Scientist: The target is a lipocalin-like domain-containing protein from Dyadobacter: MLFKKTVIYILICLATGLTFACDRAAGTPQEAAEMLTASSRWKIEEIAVNDAVTFKDGKMTQQFGGVDFQRYMETVEIKKDGVFSGVFNGESTPFLLKWQITDKNITIGAAEGGSKGEWTVRPDDVRQDSFVMKTRSTAYDYPRMTTIALKFKAER

The starting binder is a nanobody: EVQLVESGGGLVQTGGSLRLSCTASGSKFRLRIFGWYRQVPGTQYELVAGINSLGITKYEDSVKGRFTISRDNAKNTLYLQMNSLKPEDTGMYYCAGFLFPAPYLSWGQGTQVTVSS

The two are predicted to dock like this:
Amino acid sequence: MLFKKTVIYILICLATGLTFACDRAAGTPQEAAEMLTASSRWKIEEIAVNDAVTFKDGKMTQQFGGVDFQRYMETVEIKKDGVFSGVFNGESTPFLLKWQITDKNITIGAAEGGSKGEWTVRPDDVRQDSFVMKTRSTAYDYPRMTTIALKFKAER
Amino acid sequence: EVQLVESGGGLVQTGGSLRLSCTASGSKFRLRIFGWYRQVPGTQYELVAGINSLGITKYEDSVKGRFTISRDNAKNTLYLQMNSLKPEDTGMYYCAGFLFPAPYLSWGQGTQVTVSS
Repeated sequence: MLFKKTVIYILICLATGLTFACDRAAGTPQEAAEMLTASSRWKIEEIAVNDAVTFKDGKMTQQFGGVDFQRYMETVEIKKDGVFSGVFNGESTPFLLKWQITDKNITIGAAEGGSKGEWTVRPDDVRQDSFVMKTRSTAYDYPRMTTIALKFKAER
Repeated sequence: EVQLVESGGGLVQTGGSLRLSCTASGSKFRLRIFGWYRQVPGTQYELVAGINSLGITKYEDSVKGRFTISRDNAKNTLYLQMNSLKPEDTGMYYCAGFLFPAPYLSWGQGTQVTVSS
């Protein structure tokens, strides 16, 4: 019974043409955290604002309001000690946030001293080589709400 | 993180001018996006003028041509030059800003502008 499921799983991976590992999302916030902290660095691939791609692979595709995507957080590290460390393109000093596991997801917010806003990472948005973090905030077009999604790829 | 302190408010007659200043303490001022907001008590905050890290500006329609937002990255200071002031410009004026991707605004304490008839 167990070996039949394993054989079916192997055949599905081969039939889809995936020659490496099957790409699966994390099932829990704990598994998501393990996957996020396993890579040493994550590189920005895509930014979407209100579900429209405005930045991809270092190239702006559309301008959104006053947000400056020419100056973006190019790389991030998610450290096991609860630190989210990001570096802007062309800078060397990191921007630090804190991350934590909740019942349903991972949250990323201001380091110490309390923040009103946060980013969310859902387990099903975390894969071995990619993840997405999302926020809803009035900060970017006050008083209007903006949804932002940042997609990262693992840097090998 | 950034701390913002406004100054330059006061009482002025219709047709007068004021210059508001906002001094920022903290890192990465040149990368931040700022705005001036105003509030009449009991109302919502209204964006008056905004400026991004590239110096591109935007204005609320009722202040276009009368107000000018600017920034001095060397002094970590944001300005609002207010000319041809009207009684309708009376309110508490706040500077606020953010550093993408942080999903929150940092707000100053506000400075009162009162325009008399």

Colleague: All the structures here are computer models, and the binding outcomes drawn from them are predicted rather than measured.

Scientist: What does F98→K do in the binder's CDR3 loop?

Colleague: It is predicted to weaken binding greatly, leaving no reliable bound arrangement. The original ring rests against target A139 and Y140, a surface that probably offers a charged lysine little compensation for shedding water.

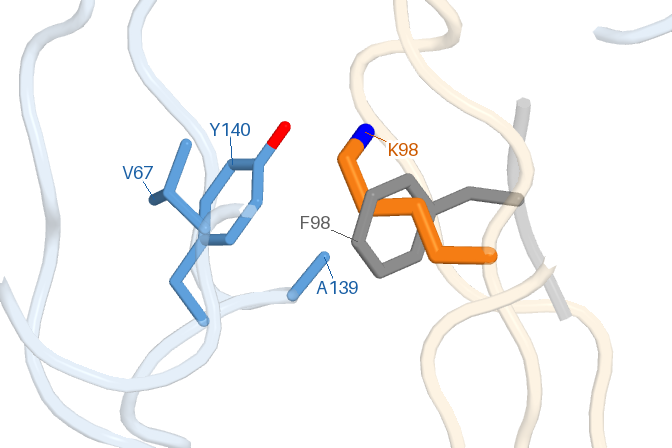
F98→K near target V67, A139 and Y140, with the old side chain gray, the new one orange and target residues blue. The close-ups each come from a single predicted structure, whose polar contacts are dashed; the description keeps to bonds found in a majority of the models.

Scientist: And L31→G, in CDR1?

Colleague: Predicted binding is sharply reduced, and the binder's placement becomes uncertain. Leucine lies against target R71. Glycine removes that side chain and may also loosen the loop.

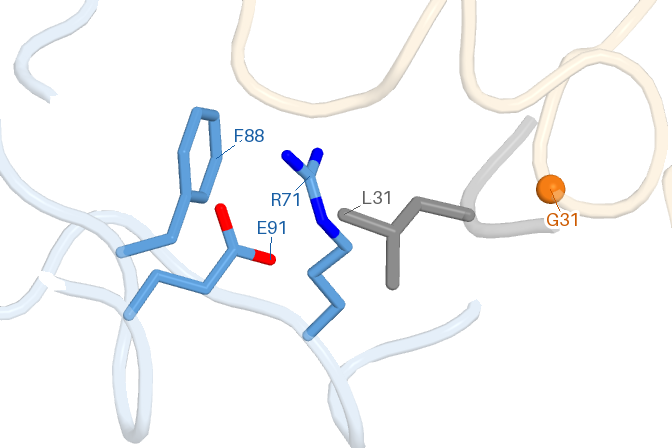
L31→G with target R71, F88 and E91.

Scientist: What about K58→T in CDR2, with L99→F and L105→F in CDR3?

Colleague: This candidate comes out far behind in the prediction, with no dependable complex. Threonine cannot keep K58's salt bridge to target D141. The larger rings might also crowd target F88 and F95, beside binder L99, or target A139 and Y142, beside binder L105.

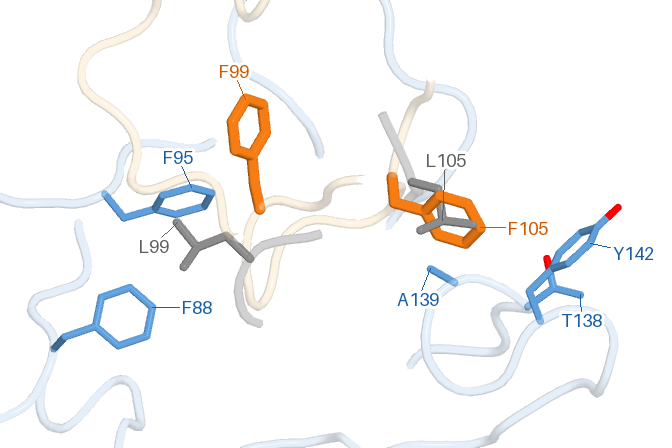
L105→F and L99→F laid onto the earlier pose, with target F88, F95, A139 and Y142.

Scientist: How does L54→P fare in CDR2?

Colleague: It is expected to hurt badly. Leucine touches target D68, whereas the proline variant has no convincing placement. Proline restricts the backbone, so it may distort this loop.

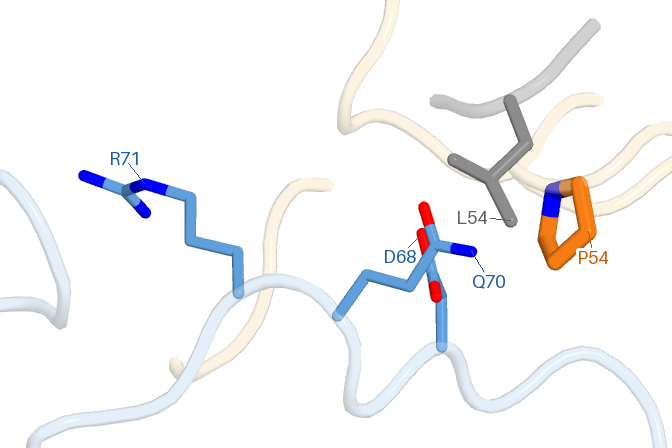
L54→P with target D68, Q70 and R71.

Scientist: Suppose CDR3 takes L99→I and L105→D?

Colleague: That candidate is predicted to bind much more weakly, with no trustworthy pose. Isoleucine changes the shape facing target F88 and F95, while aspartate puts a charge where leucine meets target A139 and Y142. Either could be responsible.

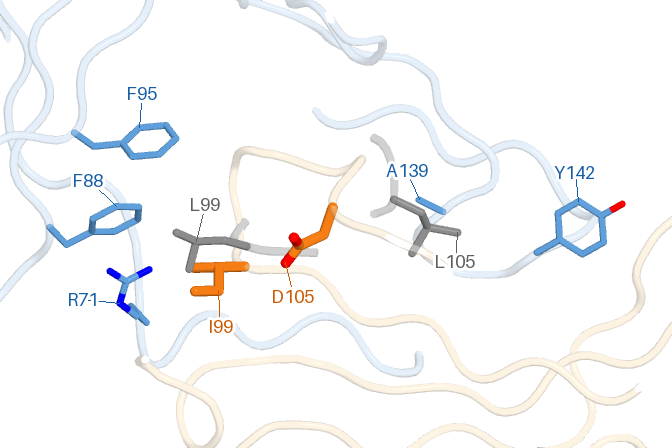
L99→I and L105→D with target F88, F95, A139 and Y142.

Scientist: What happens with R32→Y in CDR1 and P101→L in CDR3?

Colleague: Predicted binding is greatly improved, and both carry forward, replacing the starting design as our reference. Leucine keeps proline's contacts with target M73 and W119, including the backbone hydrogen bond to W119, and trades target F88 for F95. Binder F100 now makes a backbone hydrogen bond to target Y140 in place of binder residues 101 and 102. Leucine may fit this hydrophobic patch better. Neither residue at binder position 32 consistently touches the target, though an indirect contribution remains possible.

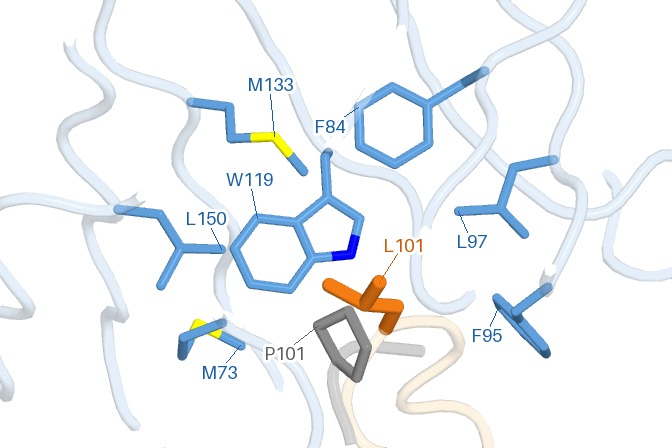
P101→L with target M73, F95, L97 and W119.

Scientist: From there, what do L101→I, P103→T and Y104→E do in CDR3?

Colleague: Together they are expected to hurt. Isoleucine adds target F88 and L97, threonine hydrogen-bonds to the backbone of target G117 and E118, and glutamate keeps tyrosine's contacts with target K116 and G117. These contacts don't explain the decline.

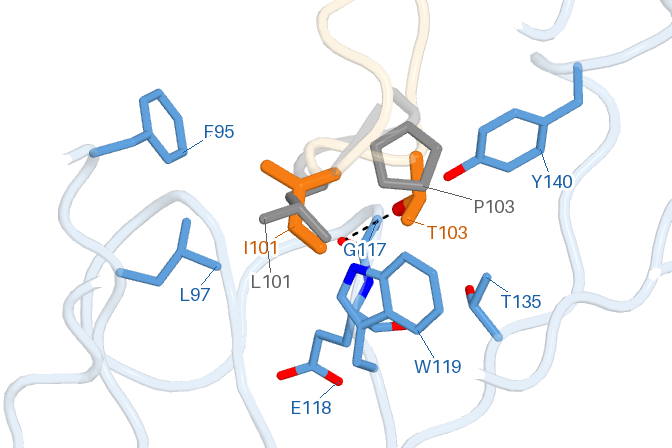
L101→I and P103→T with target F95, L97, G117 and E118.

Scientist: And L31→F in CDR1, with F98→M and L101→Y in CDR3?

Colleague: They come out behind in the prediction. Binder positions 31 and 98 keep their partners, but tyrosine gives up packing against target M73 and W119 for F88 and L97. Binder K28 and L99 also lose target F95. The bulky, more polar ring may fit poorly, although its effect isn't isolated.

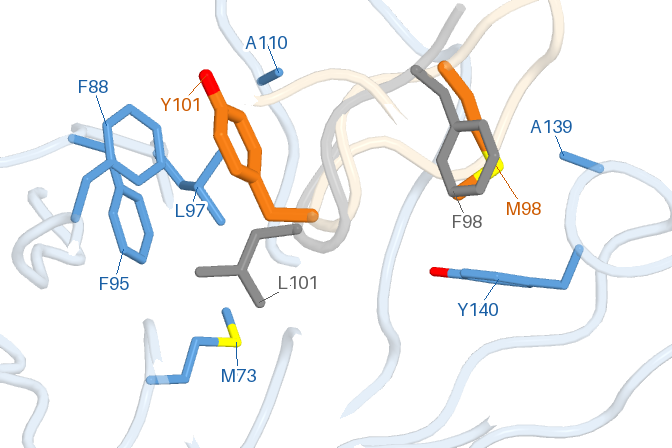
L101→Y and F98→M with target M73, F88, F95, A139 and Y140.

Scientist: What about K28→F alone, in CDR1?

Colleague: Predicted binding is essentially unchanged, so the reference stays. Lysine already touches target F95, and the ring adds target T93 without evident benefit.

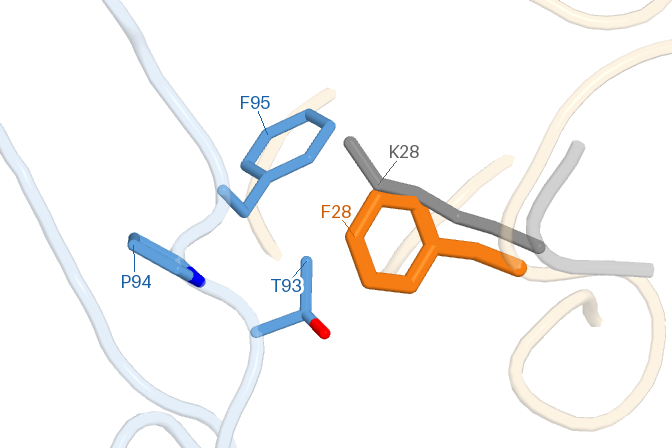
K28→F with target T93, P94 and F95.

Scientist: And K28→F together with F98→H and L101→I?

Colleague: This candidate is predicted to bind more tightly and becomes the reference. Binder F28 now spans target F88, T93 and F95. Histidine keeps a ring against target A139 and Y140 while adding a hydrogen bond to the A139 backbone. Isoleucine retains leucine's partners and adds target F84 and F88. Fuller hydrophobic packing and the new hydrogen bond plausibly help, but no single substitution can claim the gain.

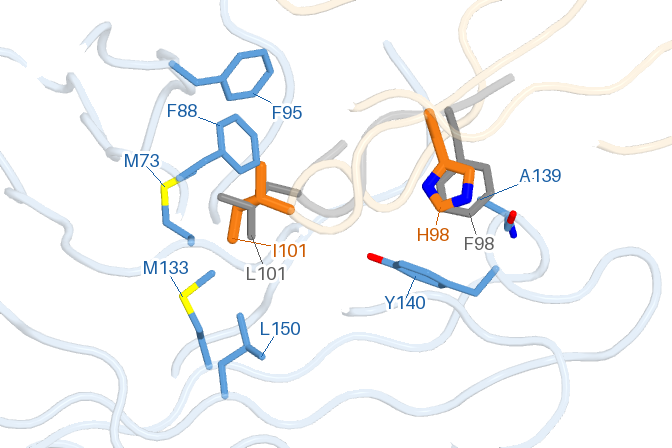
L101→I and F98→H with target M73, F88, F95, A139 and Y140.

Scientist: How about I33→T in CDR1, with I101→D and P103→T in CDR3?

Colleague: They are predicted to weaken binding severely, and the binder sits differently. Aspartate has no lasting target contact, probably because its charge is unwelcome in the hydrophobic patch that isoleucine occupies. Binder residue 33 moves from target D68 to E118, S137, A139 and Y140, while binder residue 103 leaves the area around target W119 for M145.

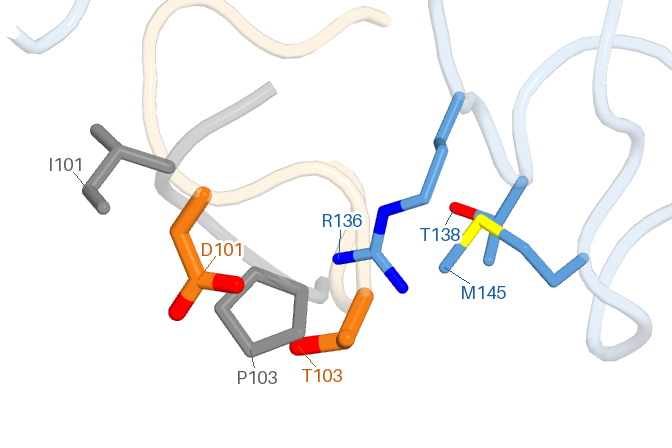
P103→T and I101→D, with the old binder laid onto the new pose beside target R136, T138 and M145.

Scientist: What follows from L31→E, H98→S and P103→T?

Colleague: Predicted binding is greatly reduced, and the pose shifts. Glutamate sits near target E91, where like charges probably repel. Serine keeps the hydrogen bond to target A139 but loses target Y140, as does threonine at binder position 103. Any of these changes could contribute.

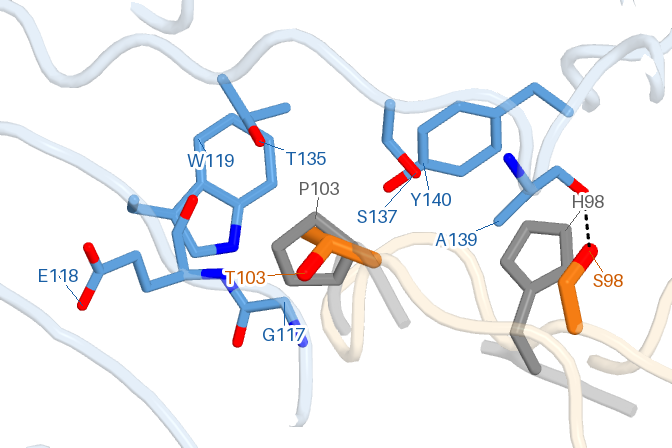
P103→T and H98→S with target G117, E118, A139 and Y140.

Scientist: What if F28→K restores the lysine, alongside P103→V?

Colleague: The pair is expected to hurt considerably. Lysine only grazes target T93, P94 and F95. Valine keeps the backbone hydrogen bond to target S137 but trades target Y140 for G117, and binder F100 loses target I47 and F69. Since exchanging lysine and phenylalanine alone is neutral in the earlier reference, valine is suspect, though the surroundings now differ.

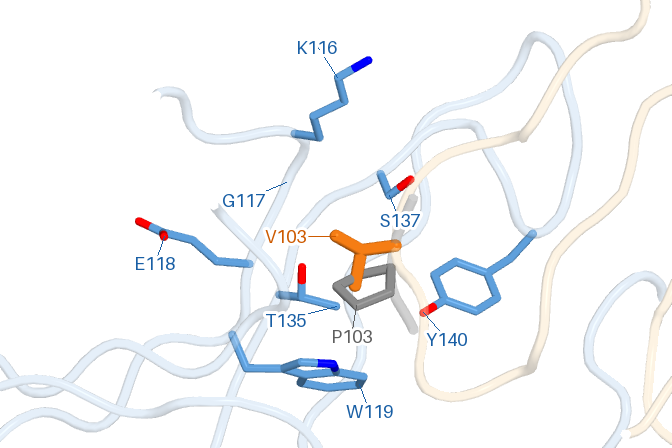
P103→V with target G117, W119, S137 and Y140.

Scientist: How does F100→K fare in CDR3?

Colleague: It comes out far behind in the prediction, and the binder cannot be placed reliably. Phenylalanine nestles among target I47, F69, Y72, Y140, I148 and L150. Burying a charge in that largely hydrophobic pocket is probably costly.

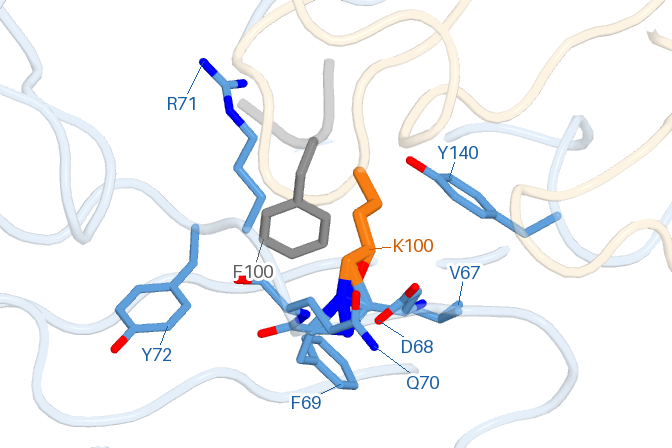
F100→K with target F69, Y72 and Y140.

Scientist: And A102→E, in the same loop?

Colleague: It is predicted to strengthen binding and joins the reference. Alanine only brushes target Y140, whereas glutamate lies against target F95, and binder I101 gains target L97. No salt bridge appears for the glutamate, so its reach may matter more than its charge.

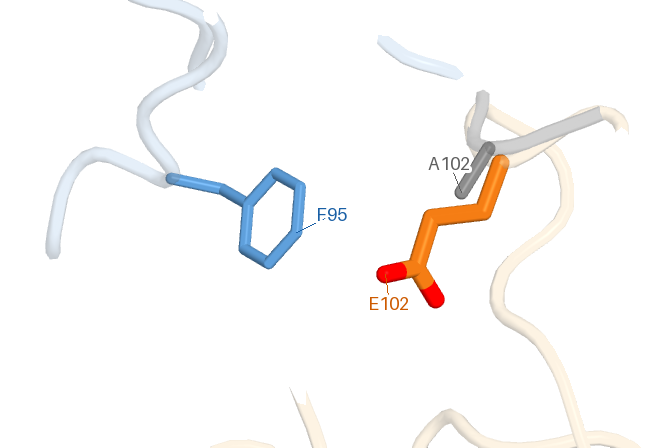
A102→E with target F95.

Scientist: What about F28→Y, S53→N and P103→M, one in each CDR?

Colleague: This candidate is predicted to bind far more weakly. Tyrosine adds hydrogen bonds to the backbone of target T93 and P94, while asparagine, like serine, hardly engages the target. Methionine loses proline's contact with target Y140, and binder I101 loses target L97. Proline's rigidity may hold CDR3 in shape, but the effects aren't separated here.

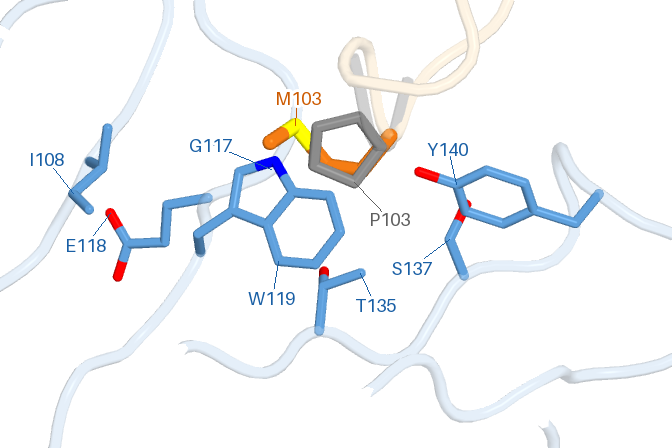
P103→M with target E118, W119, T135 and Y140.

Scientist: What does Y104→A do in CDR3?

Colleague: Predicted binding is about the same, so the reference keeps tyrosine. Its ring touches target A110, K116 and G117. Alanine retains only K116, forming a hydrogen bond with it backbone to backbone, which suggests the ring is dispensable.

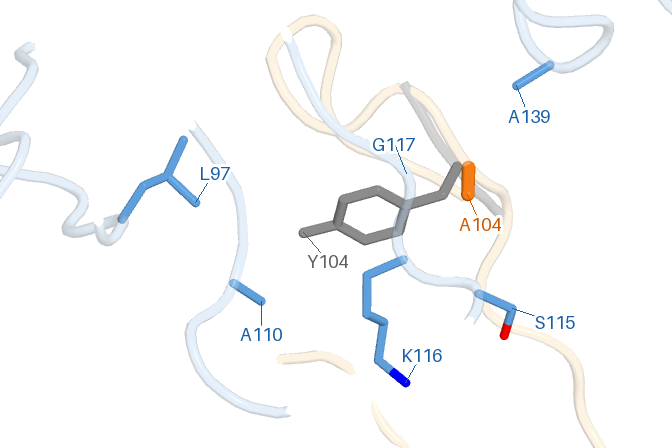
Y104→A with target A110, K116 and G117.

Scientist: Which design is best overall?

Colleague: The one carrying K28→F, R32→Y, F98→H, P101→I and A102→E, which is predicted to bind far more tightly than the start and has a confidently modelled interface: EVQLVESGGGLVQTGGSLRLSCTASGSFFRLYIFGWYRQVPGTQYELVAGINSLGITKYEDSVKGRFTISRDNAKNTLYLQMNSLKPEDTGMYYCAGHLFIEPYLSWGQGTQVTVSS

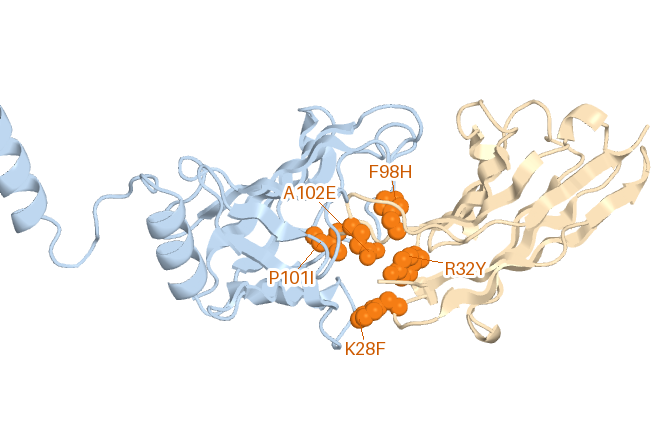
The final complex, with the target pale blue, the binder pale orange and side chains that differ from the start as orange spheres.

Scientist: So what does this target want from a binder?

Colleague: The predictions favor a hydrophobic CDR3 core: F100 in the pocket around target F69 and Y72, isoleucine or leucine at 101 against target M73, F95 and W119, and L99 beside target F88 and F95. Around it, they favor a ring such as histidine at binder position 98, glutamate at 102, leucine at 31 and 54, and probably proline at 103, whose replacements all lose, though always alongside other substitutions. Binder F28 adds contact without helping on its own, and position 104 tolerates alanine. They argue against lysine at binder positions 98 and 100, glycine at 31 and proline at 54, and, less certainly, against acidic side chains at 31, 101 and 105.